Side-chain substitutions in a minibinder against a Cytophagales histidine kinase

The target is a histidine kinase from Cytophagales, possibly a single domain of it.

Target sequence: MIHTSIGRFKGTIADLTQISKIGKENAQSGGMVNISDTIEEVLLDMRREMEETGVQLAVDMKECPQISFSKKNLKSVIYNLLSNAIKYRALNGPAHIQVSCHQTPEYVVLSIKDNGLGIDLTKKNKIFAMFTRLHTHVEGIGIGLYMVKKILENAGGRIEVDSKVGEGSTFSVYFKK

Starting minibinder: MKKIRFLYLTLNKNKDFYSFFALYRKGGKLYATAKRLSRKEAKKELKKIKKIADKKSAKKIKKALKKL

The predicted pose of the binder on its target:
């Protein structure tokens, strides 16, 4: 009974301060990073969330090159997208997450697809907003997706979403080559 | 002989359940699965994956089965 994780909290209590720093810094590029290796690290860190939800995950990175990007920022991007996919996972059947990668001439594109609740895309601007401006704050994908958007934009990339309510979402992040 | 090499495989006892986590490659893809299992379910799961595990992983699984 020794490796009980009750006293071990990851991604827990003080996220607001972290968000402010990330949004203002242009991270100095540390060199080439391997996206697949970074996904492995994040999955180990998220074991508890996966245990609690039972989500199944598959990663297909067959033709995904290394990218010039901050390892710390890449971990943050991947963590926030996977955390979001787990949070809004399918509840009436098996929950699946598929991670894949492809290239265009200008970008390396990492896609995270879930079979979860989906997003009403008429509210797309709200899902990337930092903190609510609404009279009623809707708990959701809020701060995490805002952080991803800022990290990618600061590095010359972007994030896109394709989704349908009741069917799931695909978030695609574009890393500039 | 399609034996699976588990990159990370743990089974930890908690107060009311066993925490199971597996990270492995199959067919060039990486898979991750995590479960909360009763003792009986944990024994069943370990026996199932032992059949498909490579030699090193099977040794780790056999050791875990003895503790159940």
């Amino acid at each position: 009974m020794i490796h009980t994780s009750i006293g071990r909290f990851k991604g827990t209590i003080a996220d607001l301060t972290q968000i402010s720093k990330i949004g203002k810094e242009n991270a100095q590029s540390g060199g080439m990073v391997n996206i697949s290796d970074t996904i492995e690290e994040v999955l180990l860190d998220m074991r508890r969330e996966m245990e609690e939800t039972g989500v199944q995950l598959a990663v297909d990175m067959k033709e995904c090159p290394q990218i010039s990007f901050s390892k710390k920022n890449l971990k943050s991007v991947i963590y926030n997208l996977l955390s979001n996919a787990i949070k809004y996972r399918a509840l009436n059947g098996p929950a699946h997450i598929q991670v894949s990668c492809h290239q265009t001439p200008e970008y390396v594109v990492l896609s995270i697809k879930d079979n979860g609740l989906g997003i009403d895309l008429t509210k797309k601007n709200k899902i990337f907003a930092m903190f609510t401006r609404l009279h009623t704050h809707v708990e959701g994908i809020g701060i995490g997706l805002y952080m991803v958007k800022k990290i990618l934009e600061n590095a010359g990339g972007r994030i896109e979403v394709d989704s349908k309510v009741g069917e799931g979402s695909t978030f695609s992040v574009y890393f500039k080559k | 002989m399609k034996k699976i090499r588990f990159l990370y495989l743990t089974l930890n006892k908690n107060k009311d359940f066993y925490s199971f986590f597996a990270l492995y490659r199959k067919g060039g893809k990486l898979y991750a699965t995590a479960k909360r299992l009763s003792r009986k379910e944990a024994k069943k799961e370990l026996k199932k994956i032992k059949k498909i595990a490579d030699k090193k992983s099977a040794k780790k699984i056999k050791k875990a089965l003895k503790k159940l």

All structures and binding effects described here are computed predictions, and none has been measured.

The first trial, Lys29Arg, leaves the modelled interaction about as strong as before. Lys29, on the binder's third strand, rests against Asp60 on a target strand. Arginine keeps that contact and adds a salt bridge as the binder shifts, but an ion pair must compete with water and may yield little net gain. The starting design is retained.

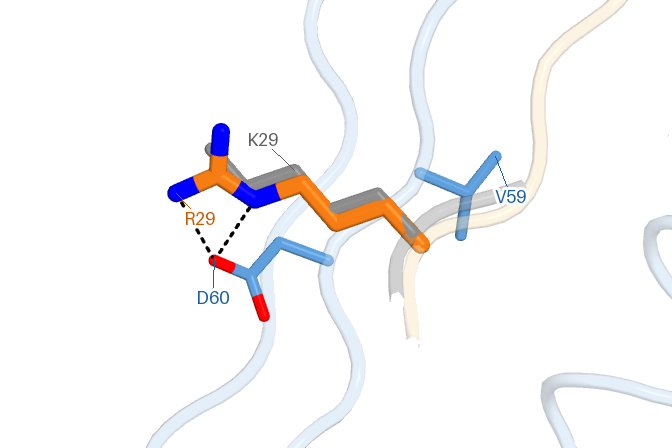
Lys29Arg beside target Val59 and Asp60, with the old side chain in gray, the new one in orange and target residues in blue. Each close-up shows one of several predicted models, with close polar atoms joined by dashes; the discussion ignores those that don't recur across predictions.

Phe21Glu + Arg25Ile + Lys35Glu makes the binder far less likely to bind, by the model, and no reliable pose is found. On its second strand, Phe21 lay against Arg47 and Met50 of the target helix, and Arg25 paired with target Glu40; Lys35, on the third strand, only grazed target Gln56. Losing an aromatic ring and a salt bridge while adding acids near an acidic surface could all be costly, but their effects cannot be separated.

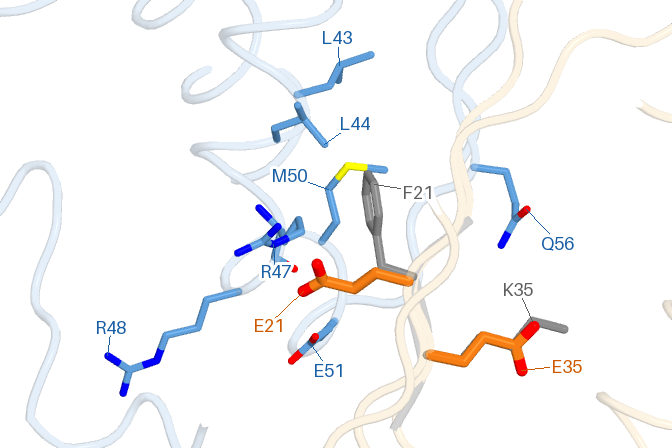
Phe21Glu and Lys35Glu overlaid on the earlier pose, near target Arg47, Met50, Glu51 and Gln56.

With Asn14Lys, predicted binding is essentially unchanged, although the pose moves. Neither side chain makes a lasting target contact from this binder loop, so the added charge has no evident partner.

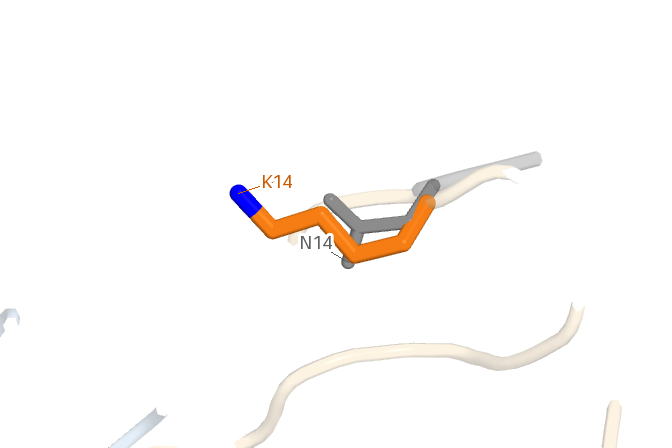
Asn14Lys, with the old binder overlaid on the new pose and no target residue near enough to draw.

Tyr31Ser weakens the modelled interaction. Tyr31, on the binder's third strand, covers Ala58 of the target strand, whereas serine holds no steady contact and the binder moves. A small target residue like alanine probably needs a large partner to reach it, and serine also favors strand structure less than tyrosine does.

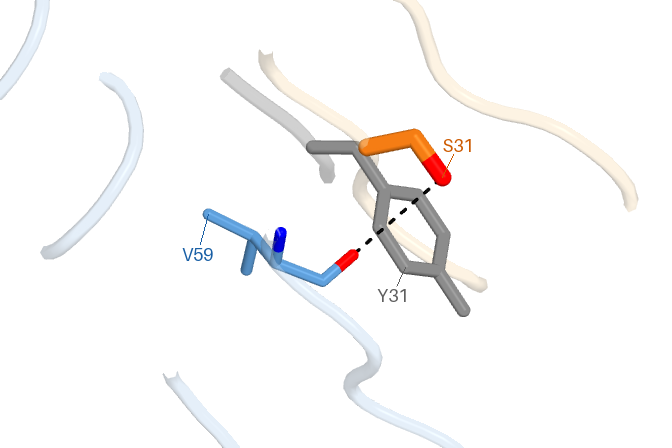
Tyr31Ser near target Val59, with the old binder overlaid on the new pose.

Ala34Val also lowers the predicted likelihood of binding. Valine, further along the same strand, keeps alanine's contacts with target Met50 and Glu51. In the shifted pose its backbone hydrogen-bonds to target Gln56, and binder Arg36 bonds to the backbone of target Glu52. These gains do not explain the decline, though a branched side chain may fit poorly so near the helix.

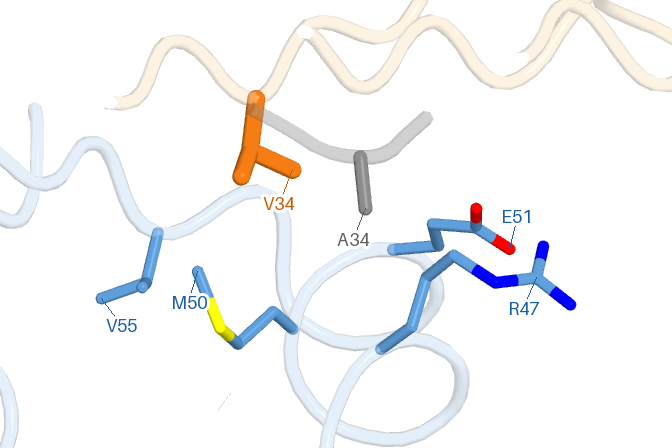
Ala34Val among target Arg47, Met50, Glu51 and Val55.

Lys35Gly strengthens the modelled interaction and becomes the best design so far. The lysine only brushed target Gln56; after a shift in pose, glycine lies in slight contact with target Met50, Glu51 and Gly54. No substantial contact appears, but removing the side chain may let the binder's strand settle where the target helix turns into a loop.

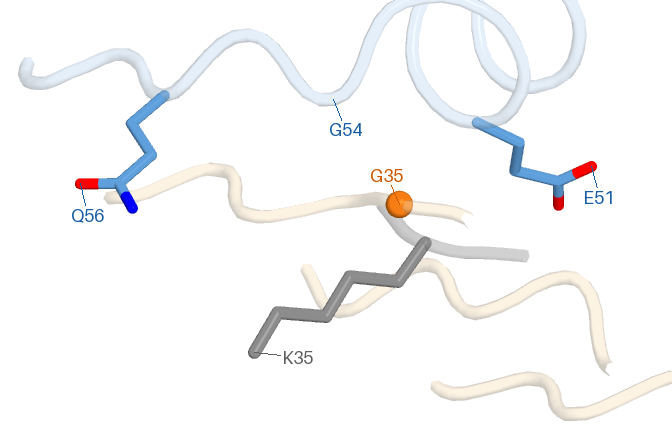
Lys35Gly near target Glu51, Gly54 and Gln56.

Added to that design, Leu30Lys makes binding less likely, by the model. Leu30, on the third strand, sits against target Glu40 and Val59 and forms a backbone hydrogen bond with the latter. Lysine keeps this bond, hydrogen-bonds to target Ser36 and forms a salt bridge with Glu40, but gives up the nonpolar packing. As the pose changes, binder Arg25 loses its own bridge to Glu40, binder Leu23 moves from target Leu44 to Glu40, and binder Arg36 leaves target Glu52. The new ion pair thus seems merely to replace an existing one, at the expense of hydrophobic contact.

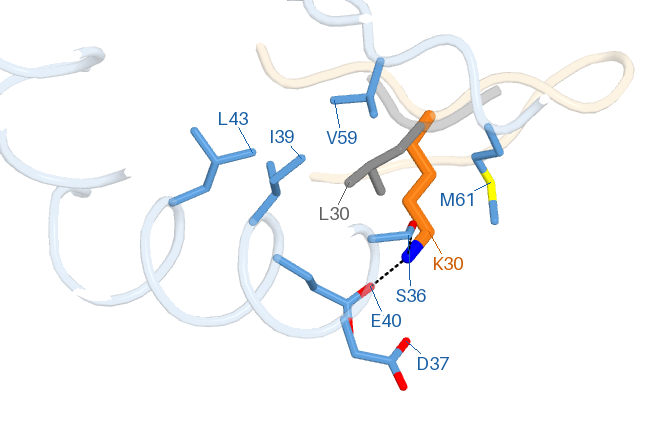
Leu30Lys with target Ser36, Glu40, Val59 and Met61.

Lys29Phe gives a stronger modelled interaction and is carried forward with Gly35. Where lysine touched only target Asp60, the ring lies across both Val59 and Asp60. The binder repositions so that its Gly28 forms a backbone hydrogen bond with target Met61, its Arg25 gains a salt bridge to target Asp37, and its Thr33 packs against target Gln56. Since arginine made no real difference here, covering the target strand appears more useful than matching the charge of Asp60.

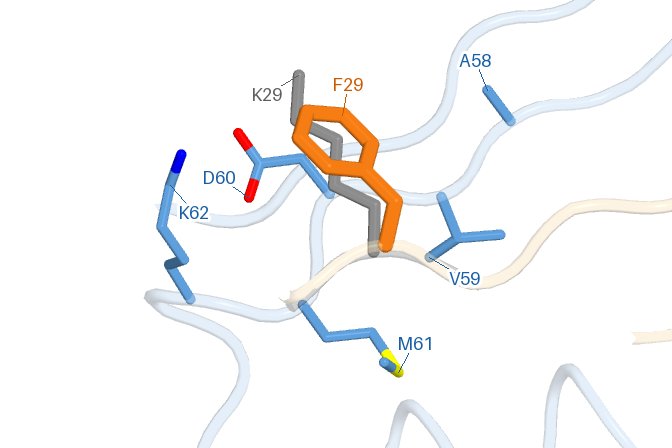
Lys29Phe along target Ala58 to Lys62, with the old binder overlaid on the new pose.

With Tyr8Lys + Ser19Leu + Ala32Leu, the modelled interaction strengthens again, and all three enter the best design so far. On the binder's third strand, Leu32 keeps the backbone bond to target Leu57 and extends alanine's packing from target Met50 to Leu57 as well, a natural setting for a larger nonpolar group. On the second strand, Leu19 meets target Glu51 as serine did. On the first, Lys8 gives up tyrosine's packing on target Leu44 and Arg47 and its hydrogen bond to Arg47, leaving like charges close together.

In the altered pose, binder Phe6 and Phe21 take up contact with Leu44. Binder Ala34 trades its hydrogen bond to target Gln56 for a backbone pairing with Val55, while binder Thr33 and Arg36 lose their packing on Gln56 and Glu52, respectively. No single substitution can be credited, and some may be neutral or unfavorable.

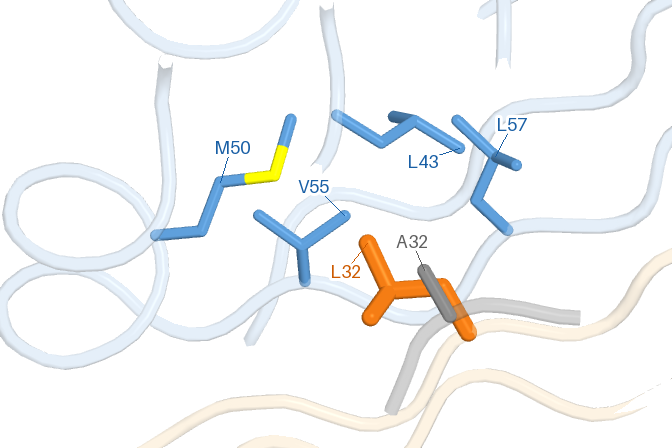
Ala32Leu among target Leu43, Met50, Val55 and Leu57.

Arg25Val weakens the modelled interaction greatly, leaving no dependable pose. The binder's arginine bridged Asp37 and Glu40 on the target helix and lay against target Met61. Valine has neither the charge nor the reach for this. The earlier collapse involving isoleucine at this position is consistent with the same requirement.

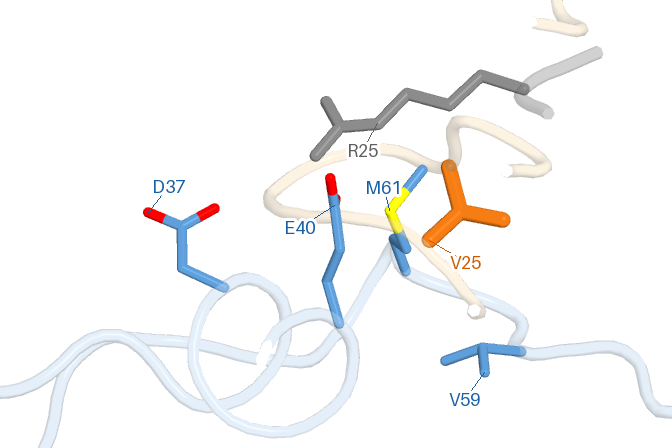
Arg25Val overlaid on the earlier pose, facing target Asp37, Glu40, Val59 and Met61.

Lys26Gln has little effect on predicted binding and is not kept. Although this binder position adjoins Arg25, neither residue engages the target steadily, which suggests that charge matters only where it meets a partner. Binder Phe6 loses contact with target Leu44 without evident cost.

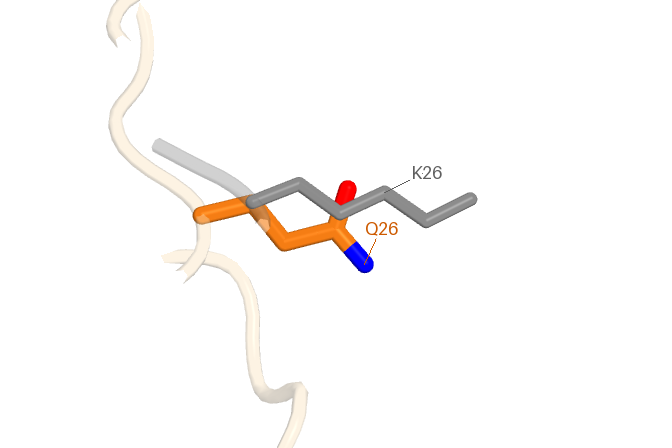
Lys26Gln, with no target residue near enough to draw.

After Leu30Val, the design is far less likely to bind, by the model, and cannot be placed with confidence. Binder Leu30 by now touches target Glu40, Val59 and Met61, spanning helix, strand and loop. Valine is also hydrophobic but is shorter and branches nearer the backbone, so it probably cannot fill this space. Together with the lysine result, this suggests a need for both reach and nonpolar character.

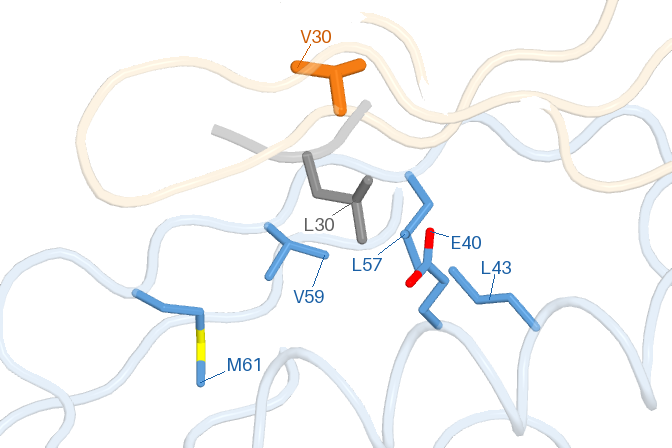
Leu30Val among target Glu40, Leu43, Leu57, Val59 and Met61.

Leu32Tyr likewise makes the modelled interaction much weaker, with no trustworthy pose. Binder Leu32 fitted against target Met50 and Leu57 while its backbone paired with Leu57. Both alanine and leucine are accommodated here, so the long, rigid ring with its polar tip is probably too large and may force the paired strands apart.

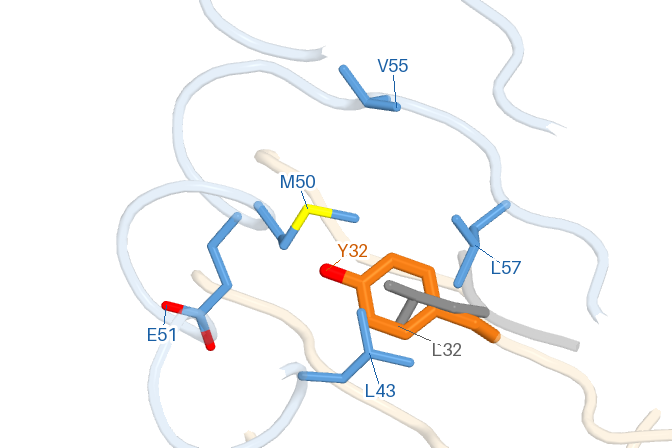
Leu32Tyr among target Leu43, Met50, Val55 and Leu57.

Phe21Tyr leaves the predicted likelihood of binding about the same. The binder's ring still lies against target Leu44, Arg47, Met50 and Glu51, and the hydroxyl adds a hydrogen bond to the backbone of target Leu43. That bond may only repay the cost of taking the hydroxyl out of water. Phenylalanine stays.

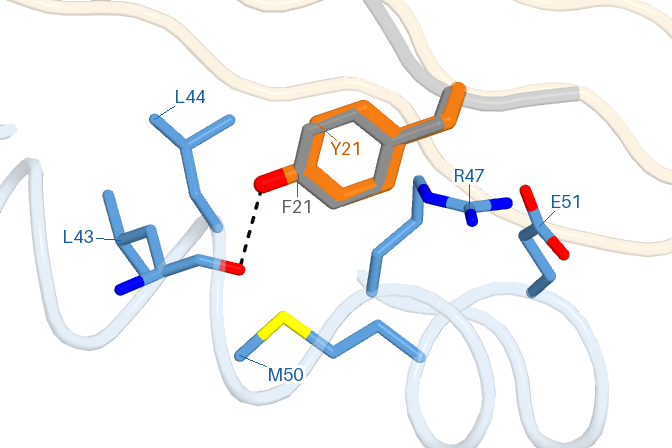
Phe21Tyr against target Leu43, Leu44, Arg47, Met50 and Glu51.

Leu19Tyr makes no appreciable difference to the modelled interaction either. The binder's leucine touched target Glu51, and tyrosine also reaches Glu52 and hydrogen-bonds to it. These glutamates are probably well hydrated already, so the extra contact may be worth little, and leucine remains.

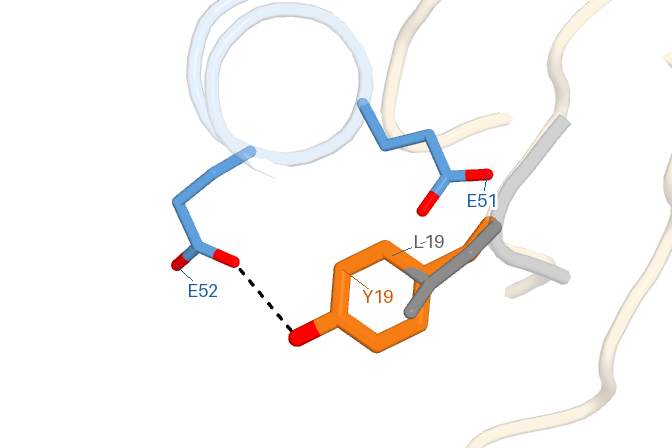
Leu19Tyr beside target Glu51 and Glu52.

With Phe20Arg, the modelled interaction becomes far weaker and the pose is no longer well defined. Binder Phe20 made only marginal contact with target Glu51, so its target contacts do not account for the loss. Strand side chains alternate between faces, and this one, lying between Leu19 and Phe21, may support the binder's own core, where a charge would be disruptive.

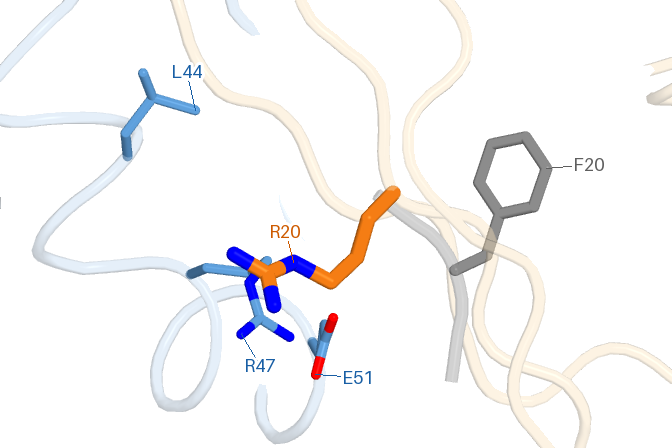
Phe20Arg overlaid on the earlier pose, near target Leu44, Arg47 and Glu51.

Leu19Pro makes the design less likely to bind, by the model. Packing against target Glu51 dwindles to a slight touch. Serine, leucine and tyrosine all maintain that contact, so the likely cause is proline's constrained backbone and missing amide hydrogen, which suit the binder's second strand poorly.

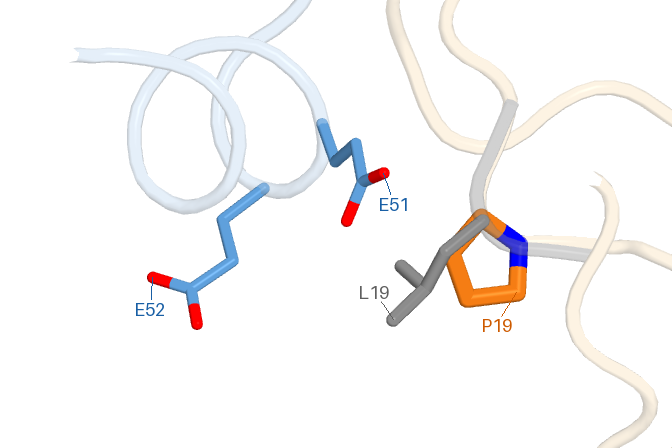
Leu19Pro beside target Glu51 and Glu52.

The best design overall carries Tyr8Lys + Ser19Leu + Lys29Phe + Ala32Leu + Lys35Gly. It has a confidently predicted interface and is far more likely to bind, by the model, than the starting design.

Final minibinder: MKKIRFLKLTLNKNKDFYLFFALYRKGGFLYLTAGRLSRKEAKKELKKIKKIADKKSAKKIKKALKKL

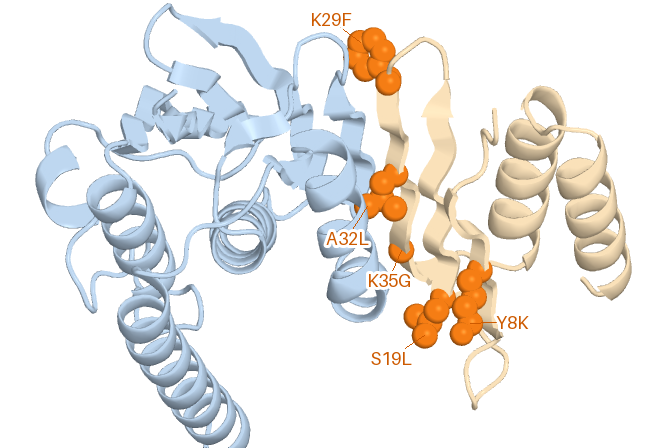
The final complex, with the target in pale blue, the binder in pale orange and side chains that differ from the start as orange spheres.

The predictions favor a binder that pairs its backbone with target Val55, Leu57, Val59 and Met61 while covering the neighboring helix. Along this edge they favor leucine at binder position 30, a moderately sized nonpolar residue at 32, and aromatic rings at 29 and 31 over target Ala58 to Asp60. Small residues suit the far end, with alanine at 34 and glycine at 35.

Against the helix, the preferred binder has arginine at 25 for target Asp37 and Glu40, and either phenylalanine or tyrosine at 21 for target Leu44, Arg47 and Met50. Binder Phe6 and Leu23 add packing, and binder Arg5 and Arg36 pair with target Glu40 and Glu52, though these positions are untested. The predictions disfavor a short nonpolar residue at binder position 25, valine or lysine at 30, serine at 31, tyrosine at 32, valine at 34, proline at 19 and arginine in place of Phe20. Extra hydrogen bonds and salt bridges alone bring little predicted benefit, and should not come at the cost of close nonpolar packing.